# Mutating a nanobody against a DUF448 domain protein

The target is a DUF448 domain-containing protein from Campylobacteraceae, and the sequence used may be a single domain of it. Its binding site combines hydrophobic side chains from strands and helices with a border rich in lysine and arginine.

Target sequence: MGKFLQIRSCVVCKNKFEQKKLLRFRIKNHKINKEDLTGRSFYICSDCIKKEEKILKKAVSKFVRISSLDELKGD

Starting nanobody (VHH): EVQLVESGGGVVQPGGSLRLSCAASGFTFSSSIMYWYRQAAGIERELIASIIGTFFIYYVDSVKGRFTISRDNSENTMYLQMNSLRAEDTGLYYCAAQKELGYFSLNEKYVDYWGQGTLVTVSS

Modelled complex:
Amino acid sequence: MGKFLQIRSCVVCKNKFEQKKLLRFRIKNHKINKEDLTGRSFYICSDCIKKEEKILKKAVSKFVRISSLDELKGD
Amino acid sequence: EVQLVESGGGVVQPGGSLRLSCAASGFTFSSSIMYWYRQAAGIERELIASIIGTFFIYYVDSVKGRFTISRDNSENTMYLQMNSLRAEDTGLYYCAAQKELGYFSLNEKYVDYWGQGTLVTVSS
Repeated sequence: MGKFLQIRSCVVCKNKFEQKKLLRFRIKNHKINKEDLTGRSFYICSDCIKKEEKILKKAVSKFVRISSLDELKGD
Repeated sequence: EVQLVESGGGVVQPGGSLRLSCAASGFTFSSSIMYWYRQAAGIERELIASIIGTFFIYYVDSVKGRFTISRDNSENTMYLQMNSLRAEDTGLYYCAAQKELGYFSLNEKYVDYWGQGTLVTVSS
């Protein structure tokens, strides 16, 4: 089956990967949308998802408010 | 074959603590999305916590500040530290996983694997 491959960049390392090999986060109202699969997306590869909080927070804050990330952790 | 095996459940008094473990095998644990669910008698199973990597951690409001989810990728094990336990925390606690990177979502339909559960009873 000839399917069009979707290539996306990891927001942390900037390398390109097939979309299916990336973790996809949805953005709605400057927050990560965890309720459904609507909104714009950013992607993180499997190597980068394991990096330390400071690196991940810096990269992700370009797309979502920092306070929304702290809310996920219960702060 | 994928296996998720919970342990650490038991009987505890209100205000007590328990630590649950979920041993995983048969898939790439380190990049997986892992979850804890619970089910009280007569109630629909509910998500209580999720973890991706070590940073993307979610808790439902009823457990925030009392429960801590964590993972040890070298042991292929996820943990749930439960403190200040209440009677309403009684239930069957399930480990759950999404086998490969996909969408971050709280919807149960994206869970690929379930453990058999470990029982937590908080009795007065």

Every structure and binding outcome here is a computed prediction, and none has been measured. Residues are numbered sequentially along each chain, without an antibody numbering scheme.

In the starting model, the binder's CDR2 loop covers target Phe25, Ile49 and Leu56, while CDR3 runs beside target Arg24 and Lys34. Each design is made from, and compared with, the best sequence so far, called the parent sequence.

## CDR2 at the helical face

Owing to F55L in CDR2, the predicted complex strengthens greatly. Leucine touches the same target residues as phenylalanine: Glu53, Leu56, Lys57 and Leu69. Next door, binder Thr54 gains hydrogen bonds to the backbone of target Lys51 and Glu53 and rests against Glu53, while binder Phe56 loses target Val60. The smaller side chain may let the loop settle closer. F55L enters the parent sequence.

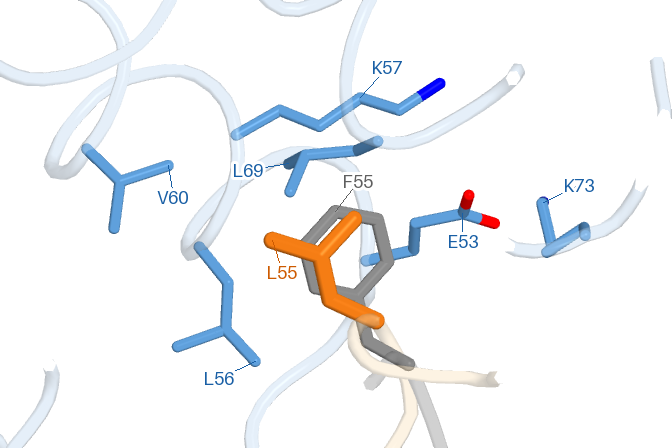
F55L beside target Glu53, Leu56, Lys57 and Leu69, with the old side chain gray, the new one orange and target residues blue. Here and below, any dashes link polar atoms that lie close in one sampled model; the text goes by what most predictions agree on, which may be fewer bonds.

## CDR3 backbone contacts and the target strands

G102F in CDR3 leaves the binder's modelled hold on the target looser. The backbone hydrogen bond with target Arg24 survives, but the added ring finds no packing partner, and binder Ile52 loses touch with target Phe25. Bulk here may shift the binder without offering anything in return. Gly102 stays.

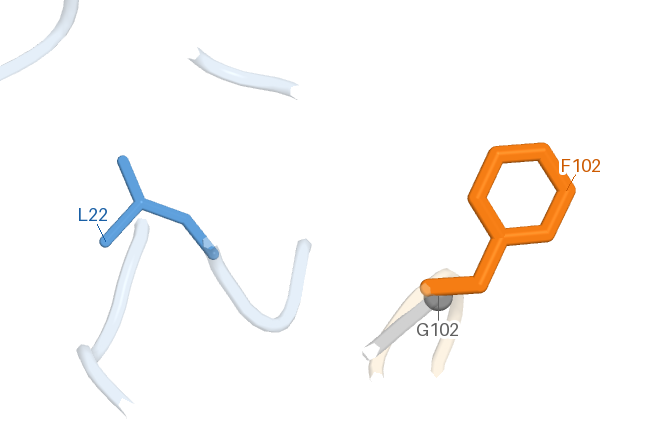
G102F beside target Leu22.

Against the parent sequence, L106T in CDR3 is predicted to leave binding about unchanged. Both residues lie against target Lys34 and pair with it backbone to backbone. Threonine adds a hydrogen bond to that backbone, and one also appears from binder Ser105, without evident benefit. The main chain may matter more here than the side chain. Leu106 is kept.

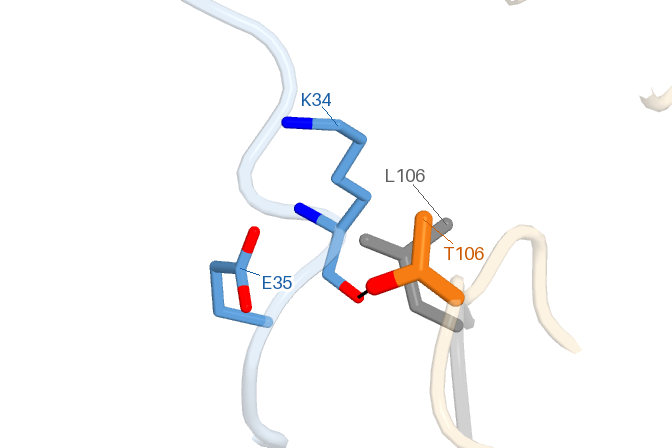
L106T with target Lys34 and Glu35.

I52L in CDR2 appears to improve predicted binding. In the parent sequence, isoleucine meets target Phe25 and Ile49; leucine keeps both and also reaches target Leu23. Binder Leu55 gains target Val60, although binder Ile33 gives up target Leu23. Moving the side-chain branch outward probably suits the shape of this hydrophobic patch. I52L is carried forward.

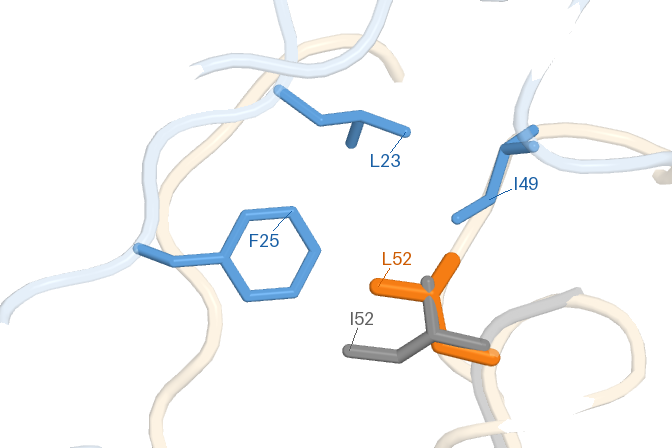
I52L among target Leu23, Phe25 and Ile49.

With S105E in CDR3, the modelled complex weakens. Serine hydrogen-bonds to the backbone of target Lys34 in the current parent, whereas glutamate only grazes target Arg26, Lys34 and Leu37. Binder Leu106 also loses its backbone bond with target Lys34, and binder Phe56 and Tyr110 lose target Ile32 and Leu37, respectively. Nearby positive charge apparently cannot compensate for losing a small, well-placed hydroxyl. Ser105 stays.

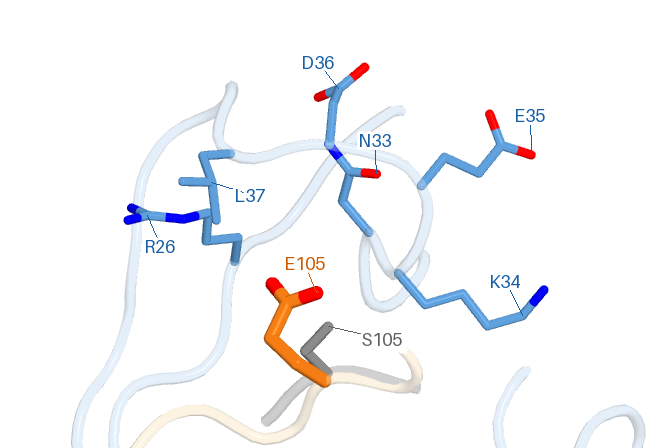
S105E near target Arg26, Lys34 and Leu37.

## The lysine-rich rim

T54N in CDR2 loosens the predicted hold on the target. Threonine bonds to the backbone of target Lys51 and Glu53 and leans on Glu53. Asparagine bonds to the backbone of target Lys50 and Lys51 instead. Binder Leu55 loses target Val60, while binder Leu101 gains target Leu22. Where the hydrogen bonds land seems to matter more than polarity alone, and the mutation is dropped.

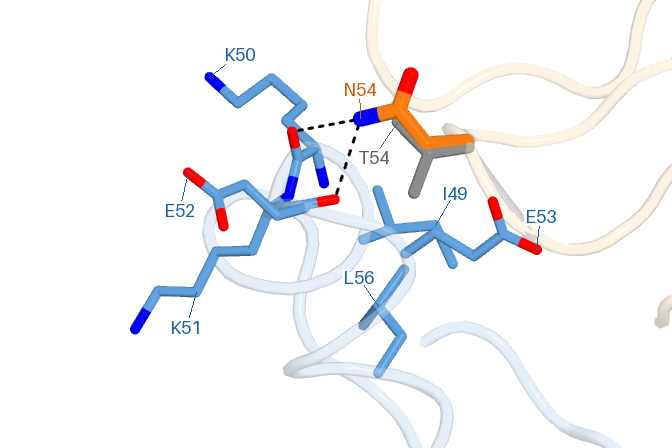
T54N alongside target Lys50, Lys51 and Glu53.

L101M in CDR3 is predicted to give about as good a binder as the parent sequence. Leucine now contacts only target Lys21, while methionine also reaches target Leu22, Leu23 and Ser46. Binder Asn107 gains a hydrogen bond to the backbone of target Glu35. The contacts do not explain why this broader footprint brings no gain. Leu101 remains.

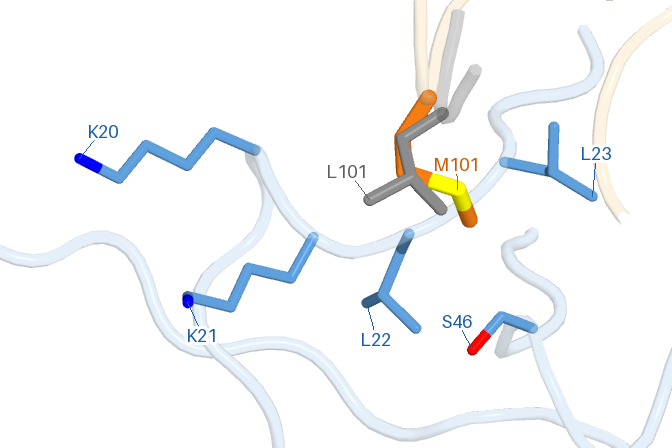
L101M with target Lys21, Leu22, Leu23 and Ser46.

I57T in CDR2 appears to impair binding in the model. Isoleucine lies against target Lys73, but threonine only brushes target Leu72 and Lys73. Lysine has a long hydrocarbon stem beneath its charge, and a shorter, more polar partner probably covers it less well. Ile57 is kept.

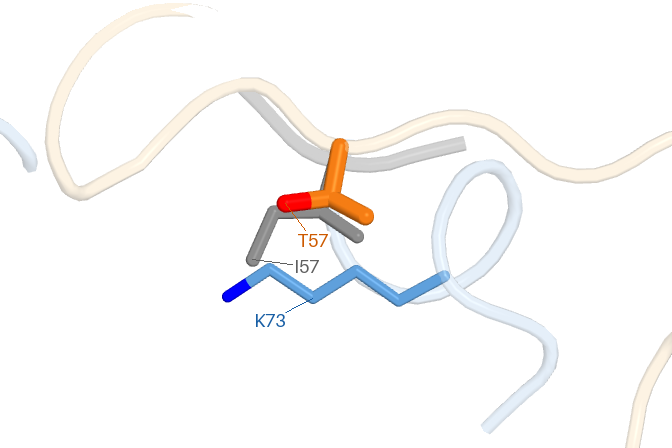
I57T next to target Lys73.

Owing to T54I, the computed complex weakens. Isoleucine preserves threonine's branched shape and its contact with target Glu53, but has no hydroxyl to bond with the backbone of target Lys51 and Glu53. Binder Leu55 also loses target Glu53. Shape alone seems insufficient at this CDR2 position, and the parent sequence stands.

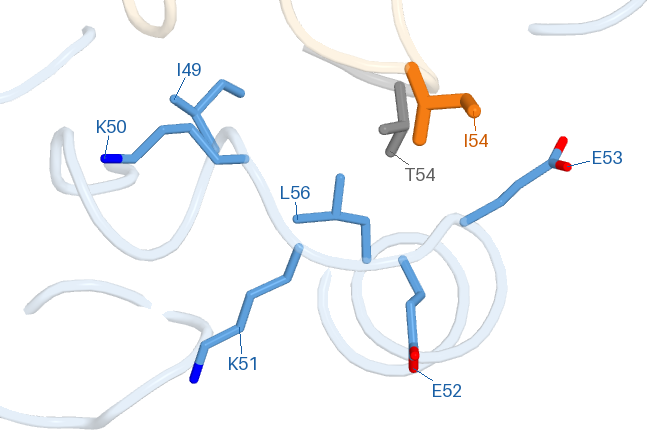
T54I beside target Lys51, Glu52 and Glu53.

G53N in CDR2 leaves the predicted hold far looser. Glycine scarcely meets target Ile49, and asparagine adds a hydrogen bond to that residue's backbone. However, binder Thr54 loses its bonds to the backbone of target Lys51 and Glu53, along with its packing on Glu53. It forms different hydrogen bonds with target Glu53 and Lys73, and binder Phe56 gains target Val60. Glycine's small size or backbone freedom probably permits a turn that positions Thr54, so Gly53 stays.

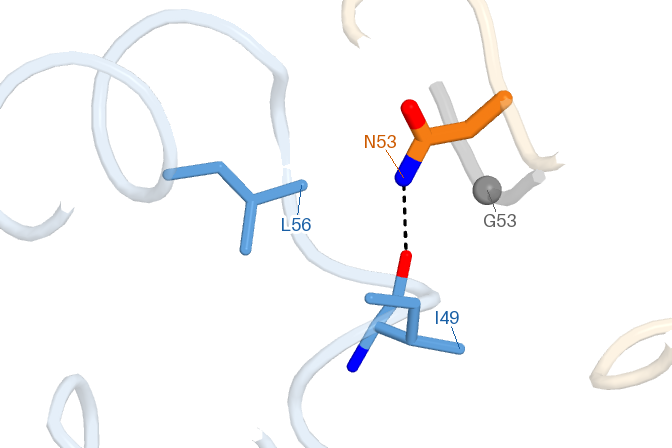
G53N near target Ile49 and Leu56.

Against the parent sequence, L101Q is expected to leave binding much the same. Glutamine keeps leucine's contact with target Lys21 and adds target Lys20. Since leucine, methionine and glutamine fare alike, this CDR3 position seems not to depend on hydrophobicity. The mutation is not adopted.

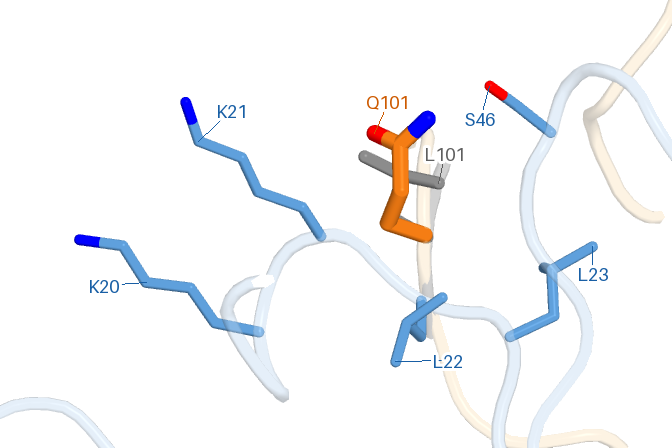
L101Q beside target Lys20, Lys21 and Leu22.

## The CDR2 tip and its flanks

L55N appears to impair predicted binding severely. Leucine sits among target Glu53, Leu56, Lys57, Val60 and Leu69. With asparagine, the binder cannot be placed reliably, so there are no new contacts to interpret. A polar amide of similar size is probably costly to bury against this largely nonpolar helical surface. Leu55 is retained.

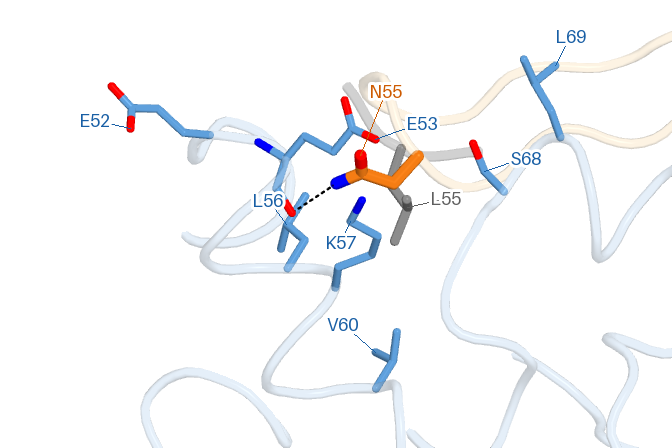
L55N with target Leu56, Lys57, Val60 and Leu69.

With F56H, the predicted complex weakens sharply. Phenylalanine spans target Phe25, Ile32, Ile44, Ile49 and Leu69, all hydrophobic. The histidine design yields no trustworthy bound arrangement. Its smaller ring carries nitrogens that need polar partners, which this pocket is unlikely to supply. Phe56 stays.

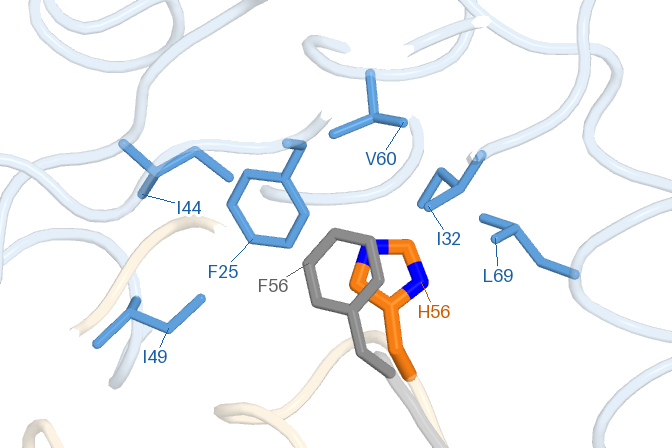
F56H laid onto the parent's pose, among target Phe25, Ile32, Ile44, Ile49 and Leu69.

T54L leaves the computed hold looser. Leucine cannot make threonine's hydrogen bonds to the backbone of target Lys51 and Glu53, and it only skims those residues and target Ile49. Binder Leu55 loses target Val60 as well. As with isoleucine, extra hydrocarbon seems a poor trade for the hydroxyl, and the design is set aside.

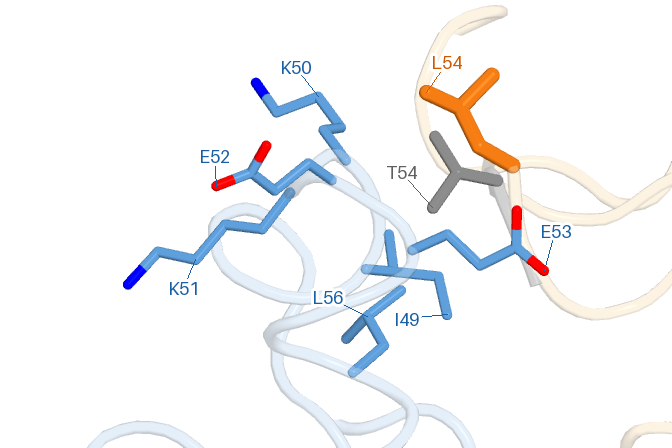
T54L near target Ile49, Lys51 and Glu53.

Y58R in CDR2 is predicted to make a poorer binder than the parent sequence. Tyrosine makes only glancing contact with target Lys34 and Leu72. Arginine settles against target Leu72, as does binder Leu106, and binder Tyr103 gains target Arg26. Meanwhile, binder Tyr103 and Tyr110 lose target Leu37, and binder Leu106 loses its backbone bond with target Lys34. The cost may therefore be indirect, through displacement of CDR3. Tyr58 remains.

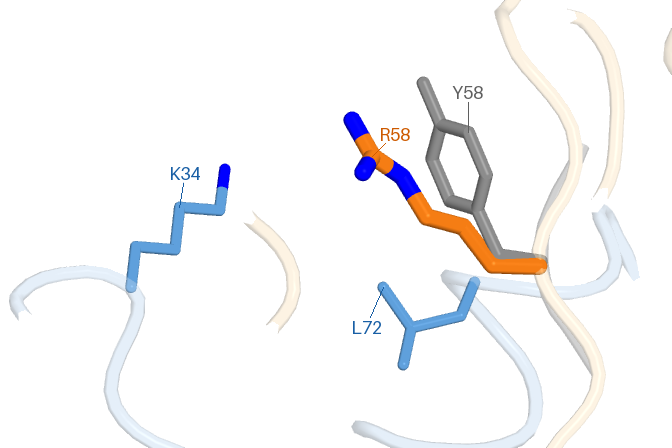
Y58R with target Lys34 and Leu72.

## CDR1 at the edge of the site

S31T appears to have essentially no effect on predicted binding. Serine touches target Ser46, and threonine, larger by a methyl group, also reaches target Ile49. This CDR1 position seems to accept either small hydroxyl residue. Ser31 is kept.

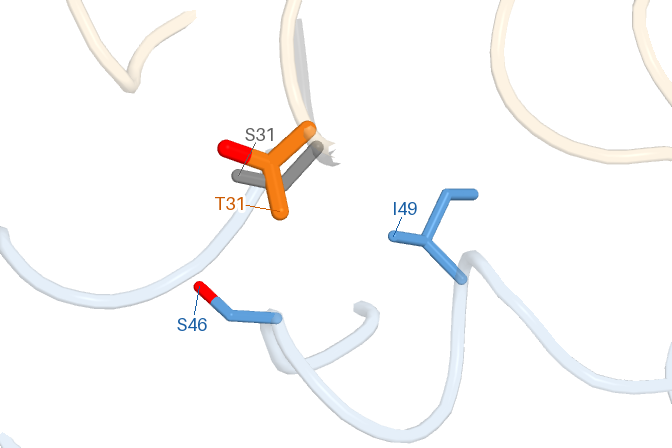
S31T beside target Ser46 and Ile49.

## Around target Phe25 and the charged borders

Owing to F104L in CDR3, the modelled complex weakens. The backbone hydrogen bond with target Arg24 and the contact with target Phe25 persist, but leucine touches target Lys34 in place of Ile32. The aromatic ring probably bridges target Phe25 and Ile32 in a way the smaller side chain cannot. Phe104 stays.

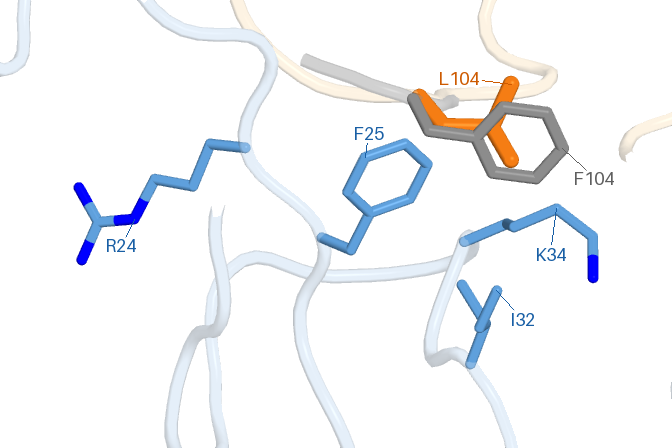
F104L among target Arg24, Phe25, Ile32 and Lys34.

T54E in CDR2 loosens the binder's predicted hold. Glutamate retains both the packing and the backbone-directed hydrogen bond at target Glu53, and adds contact with target Glu52, but the bond to target Lys51 disappears. Placing an acid beside these glutamates may add repulsion. No replacement tried reproduces threonine's bridge between target Lys51 and Glu53, which plausibly explains their shared outcome. Thr54 is retained.

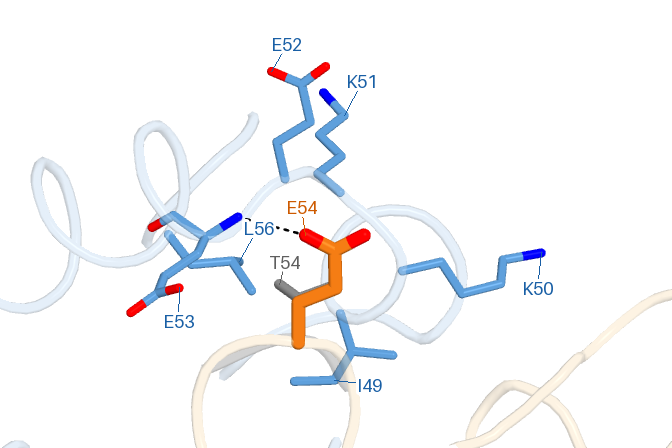
T54E alongside target Lys51, Glu52 and Glu53.

Against the parent sequence, Y103E in CDR3 is predicted to give a better binder. Tyrosine hydrogen-bonds to target Arg24 and lies against it and target Leu37. Glutamate gives up that hydrogen bond, keeps the packing and forms a salt bridge with target Arg26. Binder Phe104 also gains contact with target Lys34, and binder Asn107 bonds to the backbone of target Glu35. Charge complementarity with the arginines is the likely benefit. Y103E joins the parent sequence.

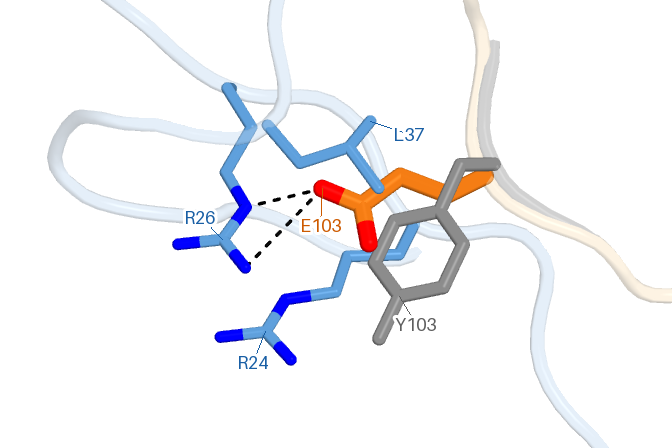
Y103E with target Arg24, Arg26 and Leu37.

## The whole interface

The best design combines F55L, I52L and Y103E. It is predicted to bind far better than the starting nanobody, and its interface is modelled with confidence.

Final sequence: EVQLVESGGGVVQPGGSLRLSCAASGFTFSSSIMYWYRQAAGIERELIASILGTLFIYYVDSVKGRFTISRDNSENTMYLQMNSLRAEDTGLYYCAAQKELGEFSLNEKYVDYWGQGTLVTVSS

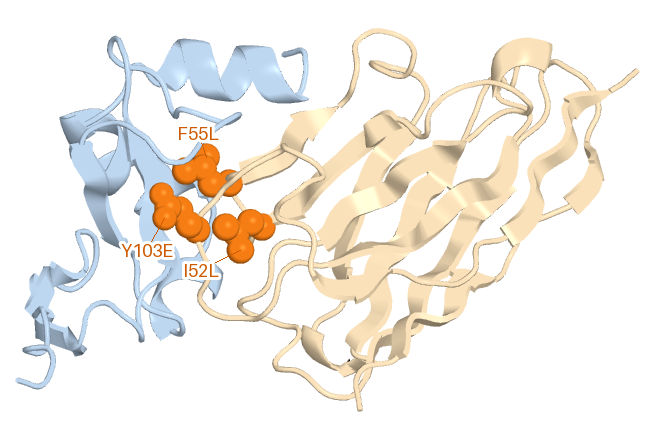
The final complex, with the target pale blue, the binder pale orange and the side chains changed by I52L, F55L and Y103E as orange spheres.

The predictions favor a hydrophobic CDR2 with carefully matched shapes. Binder Leu52 covers target Leu23, Phe25 and Ile49, binder Leu55 fits the helical face, and binder Phe56 fills the pocket around target Phe25 and Ile44. Binder Ile57 supplies a nonpolar surface for target Lys73. Within this loop, the models prefer glycine at 53 and threonine at 54, which bonds to the target backbone.

In CDR3, they favor backbone pairing with target Arg24 and Lys34, supported by glycine at binder position 102, an aromatic ring at 104 and serine at 105. Glutamate is favored at 103, where it reaches target Arg26, but disfavored at 54 and 105, so a basic target does not reward acid everywhere. Binder positions 31, 101 and 106 tolerate the alternatives tried.

The predictions argue most strongly against polar replacements at binder positions 55 and 56 and against asparagine at 53. They also discourage bulk at 102 and arginine at 58, both of which cost contacts elsewhere in the interface.